The target is molybdopterin converting factor subunit 1 from Oceanospirillales.

Target sequence: MKVIFFAALKEQLATAELELTTEQASSIDSVAQLKHYLIGQNPAWQPHLDKPNILCAVNQTIVNNPEHSLKYGDEVAFFPPVTGG

Starting antibody Fv: VH: EVQLVESGGGVVQPGRSLRLSCAASGFYFEKSSHHWVRQAPGKGLEWVAVILNFGNFTYYADSVKGRFTISRDNSKSTLYLQMNNLRAEDTAVYYCARVDVDYDDDDYDDYSLYTYWGQGTLVTVSS VL: QSVLTQPPSVSAAPGQKVTISCSGSSSNIGGNKVSWYQQLPGTAPKLLIYDNNKRPSGIPDRFSGSKSGTSATLGITGLQTGDEADYYCGTLDENGLVLVFGGGTKLTVL

Here is the predicted structure of the unmutated complex.
């Protein structure tokens, strides 16, 4: 599972992308669970990644449901809104 | 100087596919969001899909999700709408629209939002 | 149906003034810039007002826009028969993804 951070979020997290192993991704079934896992690995990310206006795309399609299903091999991107920076 | 010209409309039977194109001129395609908006005969404007400039992220209206795919080819300055499994309710004039969002360096609520429209292409889904 | 509410029709005599209302919510008009579009019969929409109250080049100053709270208004003075059209308000949603429109208002110049 590949995770990508765009725009100001990339700078705030000091991370452009990361790859989860199959074992790491095995317990991650949704966008919400992915966020929880990432914040658990780096608690300093919480104020940037856990904002209500952070957008998520799965395989380049933006999703609005935090329970949107994920599978290993998915590419997940997080980014701030176009009009909200 | 921004011009948007749609093409690819026509008459098709339900369940068939069409691909719409939108040729853009005068363009910085990468710094805007590009949309498809449709208008059924005698009806109002209905937003269909968007592709964002950065990352090529897409979003869809629930009525078309899973059937329509928005895409672009920057080398040809062209936006596409692939429409699969067409239904009678998809009958409409399809417009491409470009939304420019320009942020001021002061960065409060100081942004400018400007919309450009193409002339439309008619899609008729009829048995 | 439409997310933004407009009256379905308005009318006035040539030379008169009309206003067209657009009612939304805090999630659209309340926090976002409002645009107005003119659609002449058989043609595409055309940007008439952007950023609540600004006119694109070539739009005469008898067209004006305003926004208050969760509502917006288009004003047209000195009505001409060529102003007969459908008028739509629109904005982006709170994430900047979706173009949100009113149901349209048909203007008749009698």
């Amino acid at each position: 599972m590949k995770v990508i951070f765009f725009a100001a979020l990339k700078e705030q997290l000091a991370t452009a992308e990361l790859e989860l192993t199959t074992e790491q991704a095995s317990s991650i079934d949704s966008v919400a669970q992915l966020k929880h896992y990432l914040i658990g690995q780096n608690p300093a990310w919480q104020p940037h990644l856990d904002k209500p206006n952070i957008l998520c795309a799965v395989n380049q399609t933006i999703v609005n449901n935090p329970e949107h299903s994920l599978k290993y091999g998915d590419e997940v991107a997080f980014f701030p809104p176009v009009t909200g920076g | 100087e921004v011009q948007l010209v749609e093409s690819g409309g026509g008459v098709v039977q339900p369940g068939r596919s069409l691909r719409l194109s939108c040729a853009a001129s005068g363009f910085y395609f990468e710094k805007s969001s590009h949309h498809w908006v449709r208008q059924a005969p005698g009806k109002g404007l209905e937003w269909v899909a968007v592709i964002l400039n950065f990352g090529n992220f897409t979003y869809y209206a629930d009525s078309v999700k899973g059937r329509f795919t928005i895409s672009r080819d920057n080398s040809k300055s062209t936006l596409y709408l692939q429409m699969n499994n067409l239904r009678a309710e998809d009958t409409a004039v399809y417009y491409c629209a470009r939304v420019d969002v320009d942020y001021d360096d002061d960065d409060y609520d100081d942004y400018s939002l400007y919309t450009y429209w193409g002339q439309g292409t008619l899609v008729t889904v009829s048995s | 149906q439409s997310v933004l509410t407009q009256p379905p029709s308005v009318s006035a005599a040539p030379g008169q003034k009309v206003t067209i209302s657009c009612s939304g919510s805090s999630s659209n008009i309340g926090g976002n810039k409002v645009s107005w579009y003119q659609q002449l019969p058989g043609t595409a929409p055309k940007l008439l007002i952007y950023d609540n109250n600004k006119r694109p080049s070539g739009i005469p100053d008898r067209f004006s826009g305003s926004k208050s709270g969760t509502s917006a208004t288009l004003g047209i003075t000195g009505l001409q028969t060529g102003d007969e059209a459908d008028y739509y308000c629109g904005t982006l949603d709170e994430n900047g993804l979706v173009l949100v429109f009113g149901g349209g208002t048909k203007l008749t110049v009698l």

All structures and binding changes described here are computed predictions, not experimental observations.

The first step mutates H:tyrosine 59 to serine and L:leucine 97 to valine (H: and L: mark the sequentially numbered heavy and light chains; target residues have no prefix). Both original residues rest on Ile62, while the tyrosine also hydrogen-bonds to Asn64 and the leucine touches Leu55. The variant scores below the starting design, our initial reference. It cannot be placed reliably, perhaps because the shorter side chains leave Ile62 uncovered.

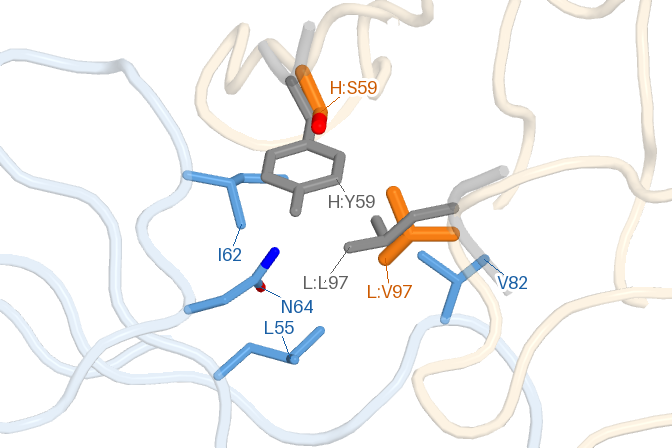
H:Tyr59 to serine and L:Leu97 to valine, old side chains gray and new orange, with target Leu55, Ile62 and Asn64 in blue. Dashes in these pictures mark polar contacts in a single prediction; the text counts only contacts that most of the models share.

Next come H:phenylalanine 57 to threonine and H:threonine 58 to histidine. The phenylalanine lies against Phe6, Ala57, Gln60, Ile62, Ala77 and Phe79, and H:Thr58 pairs its backbone with those of Gln60 and Ile62. This scores far below the reference and has no dependable binding mode. A small polar residue probably cannot cover that largely hydrophobic patch, though the histidine may also contribute.

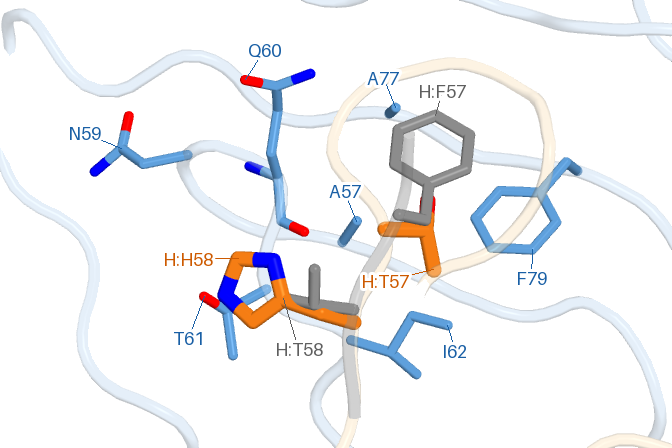
H:Phe57 to threonine and H:Thr58 to histidine, overlaid on the reference pose near Gln60, Ile62 and Phe79.

Step three changes H:threonine 58 to alanine, at the backbone pairing, and H:valine 101 to isoleucine, against Val82 and Thr83. It scores level with the reference and is not kept. Isoleucine touches the same residues and alanine preserves the pairing, so threonine's additional hydrogen bond to Gln60 seems dispensable.

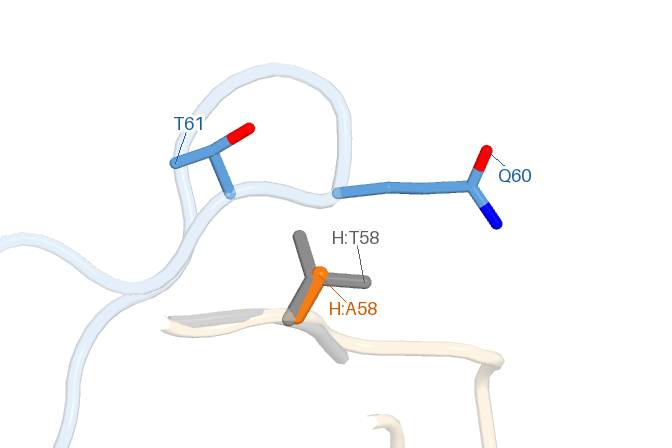
H:Thr58 to alanine beside Gln60 and Thr61.

The same pairing position changes again with H:threonine 58 to arginine, alongside L:glutamate 94 to lysine, at a site without steady target contact. The pair scores above the reference and replaces it. Arginine retains the backbone bonds, and lysine merely grazes Pro81. Both add positive charge, so electrostatics may explain what the contacts do not.

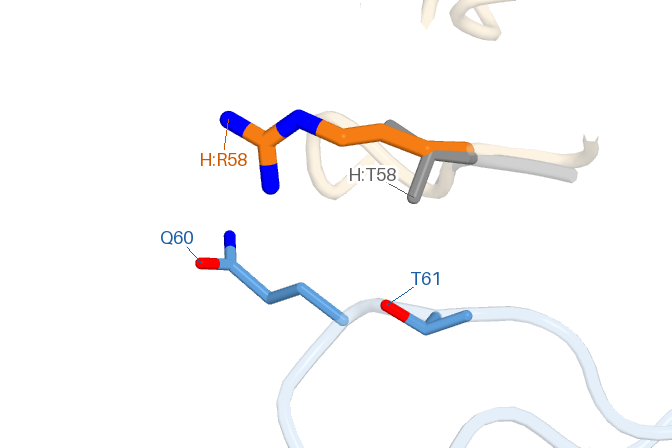
H:Thr58 to arginine beside Gln60 and Thr61.

Step five takes H:arginine 58 to aspartate and L:asparagine 95 to serine. The arginine pairs with Gln60 and Ile62; the asparagine touches Leu55 and shares a backbone bond with Val82. The result scores far below the reference, with no reliable pose. Charge reversal, lost packing on Leu55, or both could be responsible.

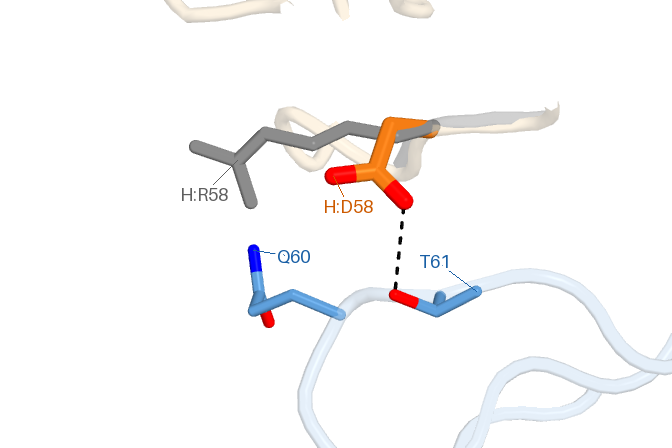
H:Arg58 to aspartate near Gln60 and Thr61.

Step six combines H:tyrosine 59 to leucine, H:tyrosine 103 to leucine, H:tyrosine 108 to asparagine and L:leucine 97 to phenylalanine. Beforehand, H:Tyr59 engages Ile62 and Asn64, H:Tyr103 touches Val82, H:Tyr108 has no steady partner, and L:Leu97 covers Leu55 and Ile62. The combination scores below the reference. H:Asn108 gains a bond to the Val82 backbone, but the Asn64 bond disappears, L:Phe97 trades Ile62 for Phe79 and Val82, and H:Leu52 loses Phe79. The ring may be crowding its neighbours.

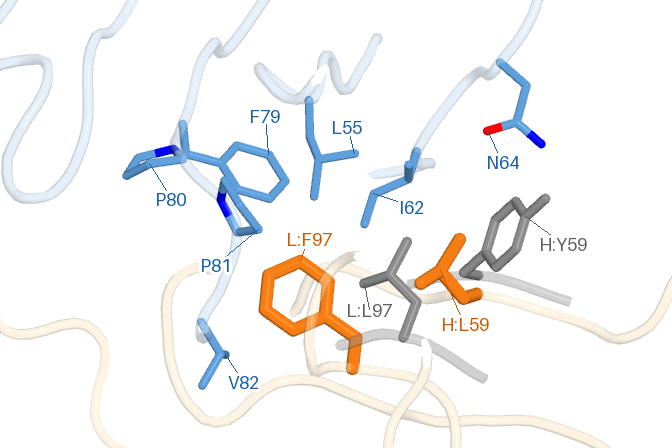
L:Leu97 to phenylalanine and H:Tyr59 to leucine among Leu55, Ile62, Asn64 and Phe79.

Then come H:valine 101 to threonine and H:tyrosine 111 to leucine, where the valine brushes Val82 and the tyrosine rests on Thr83. Scoring about even with the reference, they are left behind. Threonine makes no lasting contact, while leucine reaches both Val82 and Thr83, possibly compensating.

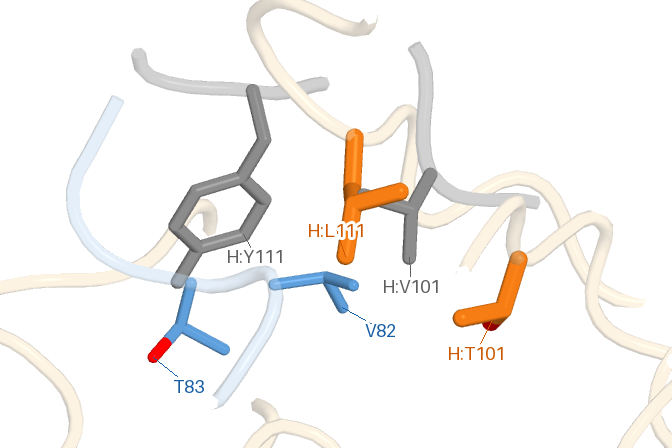
H:Tyr111 to leucine and H:Val101 to threonine beside Val82 and Thr83.

Step eight mutates H:leucine 52 to isoleucine, H:phenylalanine 57 to isoleucine, H:tyrosine 114 to arginine and L:asparagine 32 to glutamine. The leucine touches Phe79 and the phenylalanine covers the hydrophobic patch; the others lack steady contacts. This design scores above the reference and is carried forward. H:Ile52 keeps Phe79, H:Ile57 keeps all of the patch except Ala77, and H:Arg114 stays unengaged. L:Gln32 now packs against Thr83 and hydrogen-bonds to its side chain and backbone. Its longer reach is a plausible contributor, though no mutation is isolated.

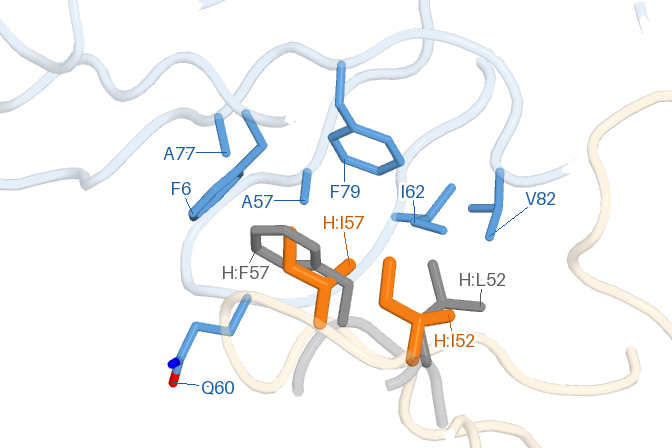
H:Phe57 and H:Leu52, each to isoleucine, near Phe6, Ile62 and Phe79.

Step nine changes H:isoleucine 57 to methionine, H:arginine 58 to glutamate, H:tyrosine 59 to aspartate and L:glycine 31 to histidine. The heavy-chain trio supplies the patch contacts, backbone pairing and Asn64 bond, while the glycine skims Gly84. The variant scores far below the reference and cannot be positioned with confidence. Adjacent carboxylates beside Ile62 would probably be costly to bury.

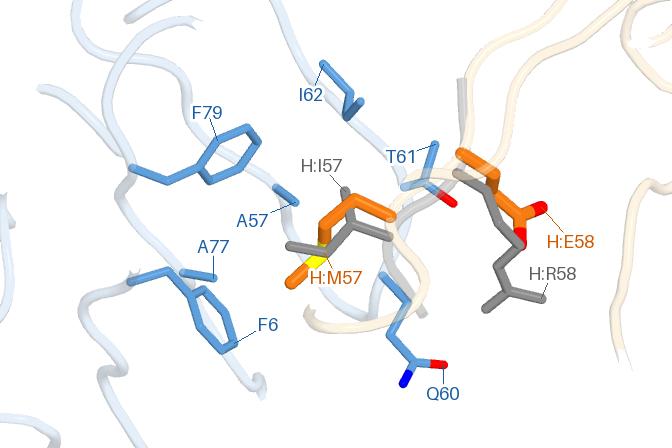
H:Ile57 to methionine and H:Arg58 to glutamate near Phe6, Gln60 and Ile62.

Step ten brings H:phenylalanine 54 to leucine, H:tyrosine 59 to leucine, H:tyrosine 111 to asparagine and L:leucine 92 to phenylalanine. H:Phe54 starts on Phe6 and Phe79, H:Tyr59 on Ile62 and Asn64, and the other two on Thr83. Together they score below the reference. The pose shifts, adding contacts with Gln60 and Val82, and H:Leu54 keeps both aromatic partners. However, the Asn64 bond goes, and Thr83 loses both packing residues and a bond from L:Gln32, which likely outweighs the gains.

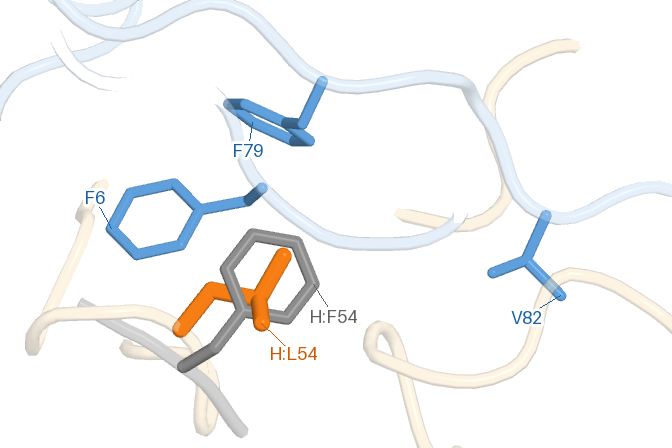
H:Phe54 to leucine beside Phe6, Phe79 and Val82.

Next are H:isoleucine 57 to asparagine, on the hydrophobic patch, and L:leucine 97 to tryptophan, over Leu55 and Ile62. These score far below the reference, leaving the pose uncertain. Either an amide against nonpolar residues or an oversized indole could account for it.

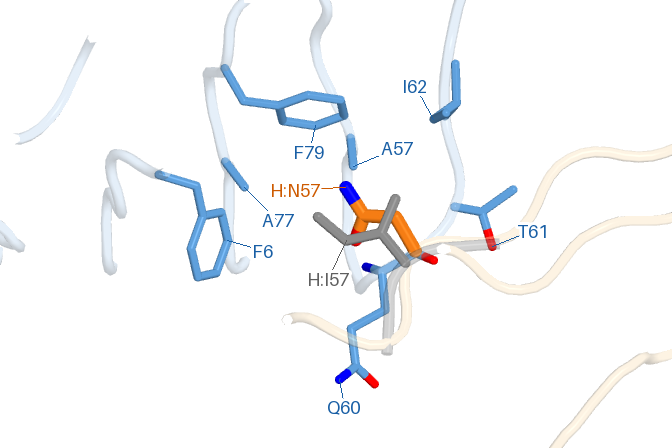
H:Ile57 to asparagine, overlaid on the reference pose near Phe6, Ile62 and Phe79.

Step twelve mutates H:phenylalanine 29 to serine and L:glycine 31 to serine. The phenylalanine has no steady target contact, and the glycine only skims Gly84. The variant scores above the reference and takes its place. H:Ser29 remains unengaged, L:Ser31 brushes Gly84 and Gly85, and L:Leu92 leaves Thr83. These contacts do not explain the gain; an effect on loop shape is possible.

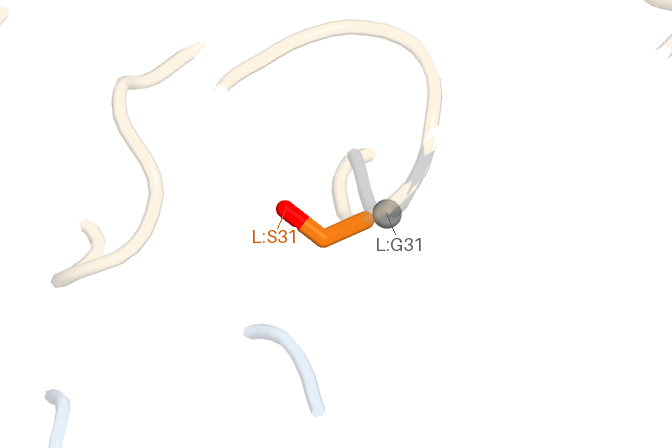
L:Gly31 to serine, with no target residue near enough to draw.

Step thirteen pairs H:isoleucine 57 to tyrosine, on the patch, with L:glutamine 32 to asparagine, where the glutamine bonds to Thr83. It scores far below the reference. Tyrosine covers the patch, including Ala77, and H:Ile52 gains packing, but asparagine misses the Thr83 backbone and H:Lys31 loses its packing and backbone bond at Val82. Since phenylalanine was accommodated earlier, the added hydroxyl or the shorter amide seems a likelier cause than the ring itself.

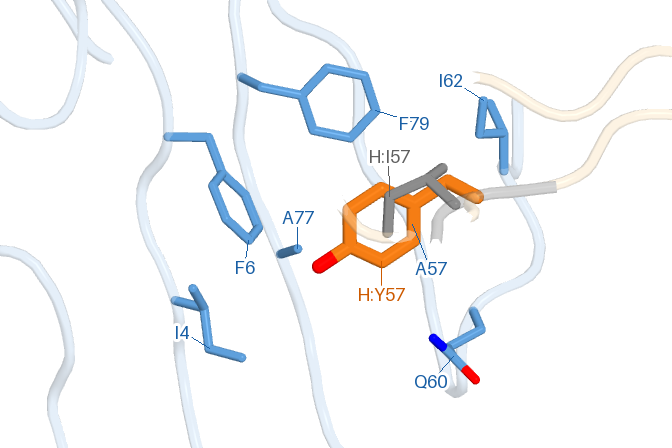
H:Ile57 to tyrosine among Ile4, Phe6, Ala77 and Phe79.

Step fourteen changes H:phenylalanine 54 to leucine, H:tyrosine 111 to tryptophan, H:leucine 113 to phenylalanine and L:asparagine 95 to glycine. In the reference, H:Phe54 touches Phe6, Phe79 and Val82, H:Tyr111 engages Thr83 and the Gly84 backbone, H:Leu113 grazes Thr83, and L:Asn95 links Leu55 and Val82. The set scores far below it. H:Leu54 retains only Phe6, tryptophan drops the Gly84 bond, and glycine keeps its backbone bond but loses Leu55. H:Lys31 and L:Gln32 also lose bonds, suggesting a looser hold on the target's C-terminal tail.

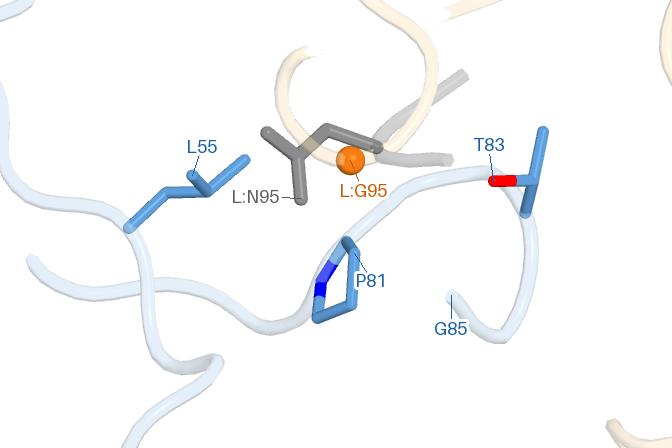
L:Asn95 to glycine near Leu55, Pro81 and Thr83.

Two reversions follow: H:arginine 58 to threonine, at the backbone pairing, and L:serine 31 to glycine, beside Gly84 and Gly85. This variant scores far below the reference. Threonine adds hydrogen bonds to Gln60 and Thr61, but H:Lys31 loses its bond to Val82. Lost charge or altered loop geometry may matter more than the added bonds.

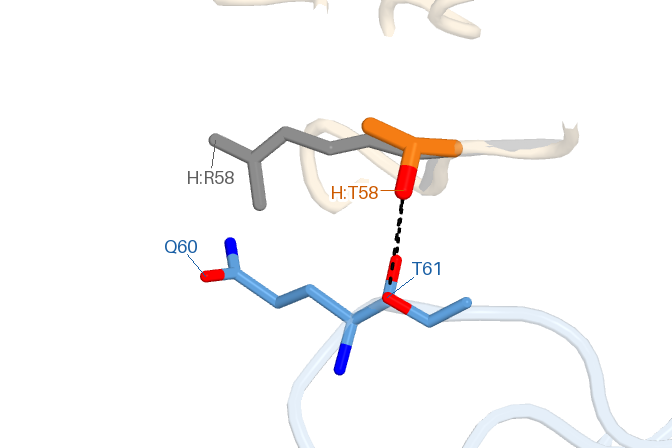
H:Arg58 to threonine beside Gln60 and Thr61.

Step sixteen takes H:phenylalanine 54 to leucine and H:isoleucine 57 to valine, both on Phe6 and Phe79, plus H:tyrosine 111 to histidine and H:leucine 113 to glutamate, both at Thr83. The design scores far below the reference. Leucine loses Val82, valine loses Phe6 and Gln60, and histidine keeps the Gly84 bond without packing on Thr83. Despite some new contacts elsewhere, thinner packing and lost tail bonds from H:Lys31 and L:Gln32 probably dominate.

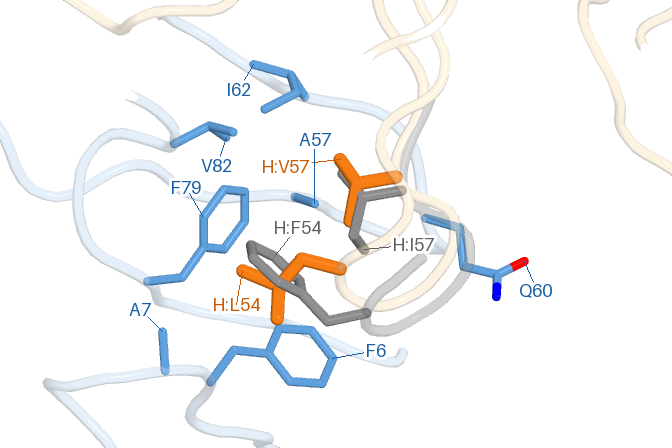
H:Ile57 to valine and H:Phe54 to leucine near Phe6, Phe79 and Val82.

Step seventeen mutates H:arginine 58 to methionine, H:tyrosine 108 to arginine, L:glycine 96 to tyrosine and L:leucine 97 to glycine. H:Arg58 pairs with Gln60 and Ile62, H:Tyr108 brushes Glu11, L:Gly96 skims Val82 and Thr83, and L:Leu97 covers Leu55 and Ile62. The result scores far below the reference and yields no trustworthy pose. Removing the leucine side chain while adding bulk next door plausibly disrupts this light-chain loop.

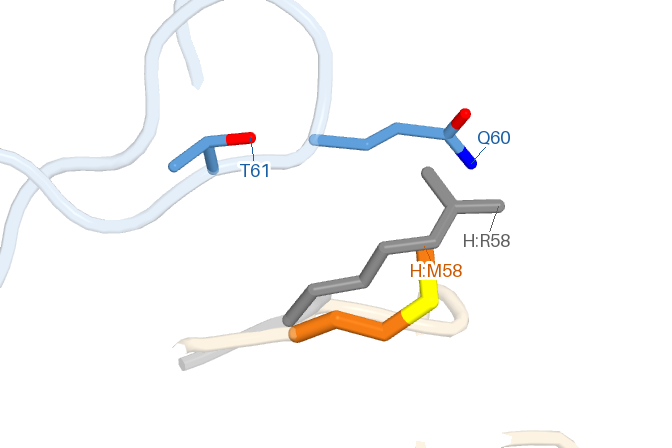
H:Arg58 to methionine near Gln60 and Thr61.

The best design is therefore the one from step twelve, which scores far above the start and has a confidently predicted interface. It carries H:Ser29, H:Ile52, H:Ile57, H:Arg58, H:Arg114, L:Ser31, L:Gln32 and L:Lys94.

Final sequence: VH: EVQLVESGGGVVQPGRSLRLSCAASGFYSEKSSHHWVRQAPGKGLEWVAVIINFGNIRYYADSVKGRFTISRDNSKSTLYLQMNNLRAEDTAVYYCARVDVDYDDDDYDDYSLRTYWGQGTLVTVSS VL: QSVLTQPPSVSAAPGQKVTISCSGSSSNIGSQKVSWYQQLPGTAPKLLIYDNNKRPSGIPDRFSGSKSGTSATLGITGLQTGDEADYYCGTLDKNGLVLVFGGGTKLTVL

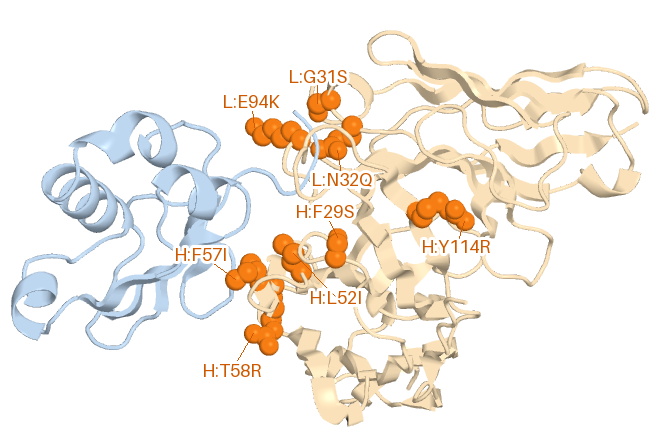
The final complex, with the target pale blue, the binder pale orange and side chains changed from the start as orange spheres.

The predictions favor a binder that covers the target's hydrophobic strands while hydrogen-bonding to its tail. On the strands, that means aromatic H:Phe54 and branched H:Ile57 over Phe6 and Phe79, medium-sized L:Leu97 over Leu55 and Ile62, and H:Tyr59 bridging Ile62 and Asn64. Position H:58 pairs through its backbone with Gln60 and Ile62, and the best designs have arginine there. Along Val82 to Gly84, the favored residues are hydrogen-bond partners with enough reach: H:Lys31, H:Tyr111, L:Gln32 and L:Asn95.

The predictions disfavor polar or smaller residues at H:57, acids at H:58 or H:59, leucine at H:54, a change of size at L:97, and combinations that release the tail. Because every step changes several residues, these preferences for single positions remain inferences.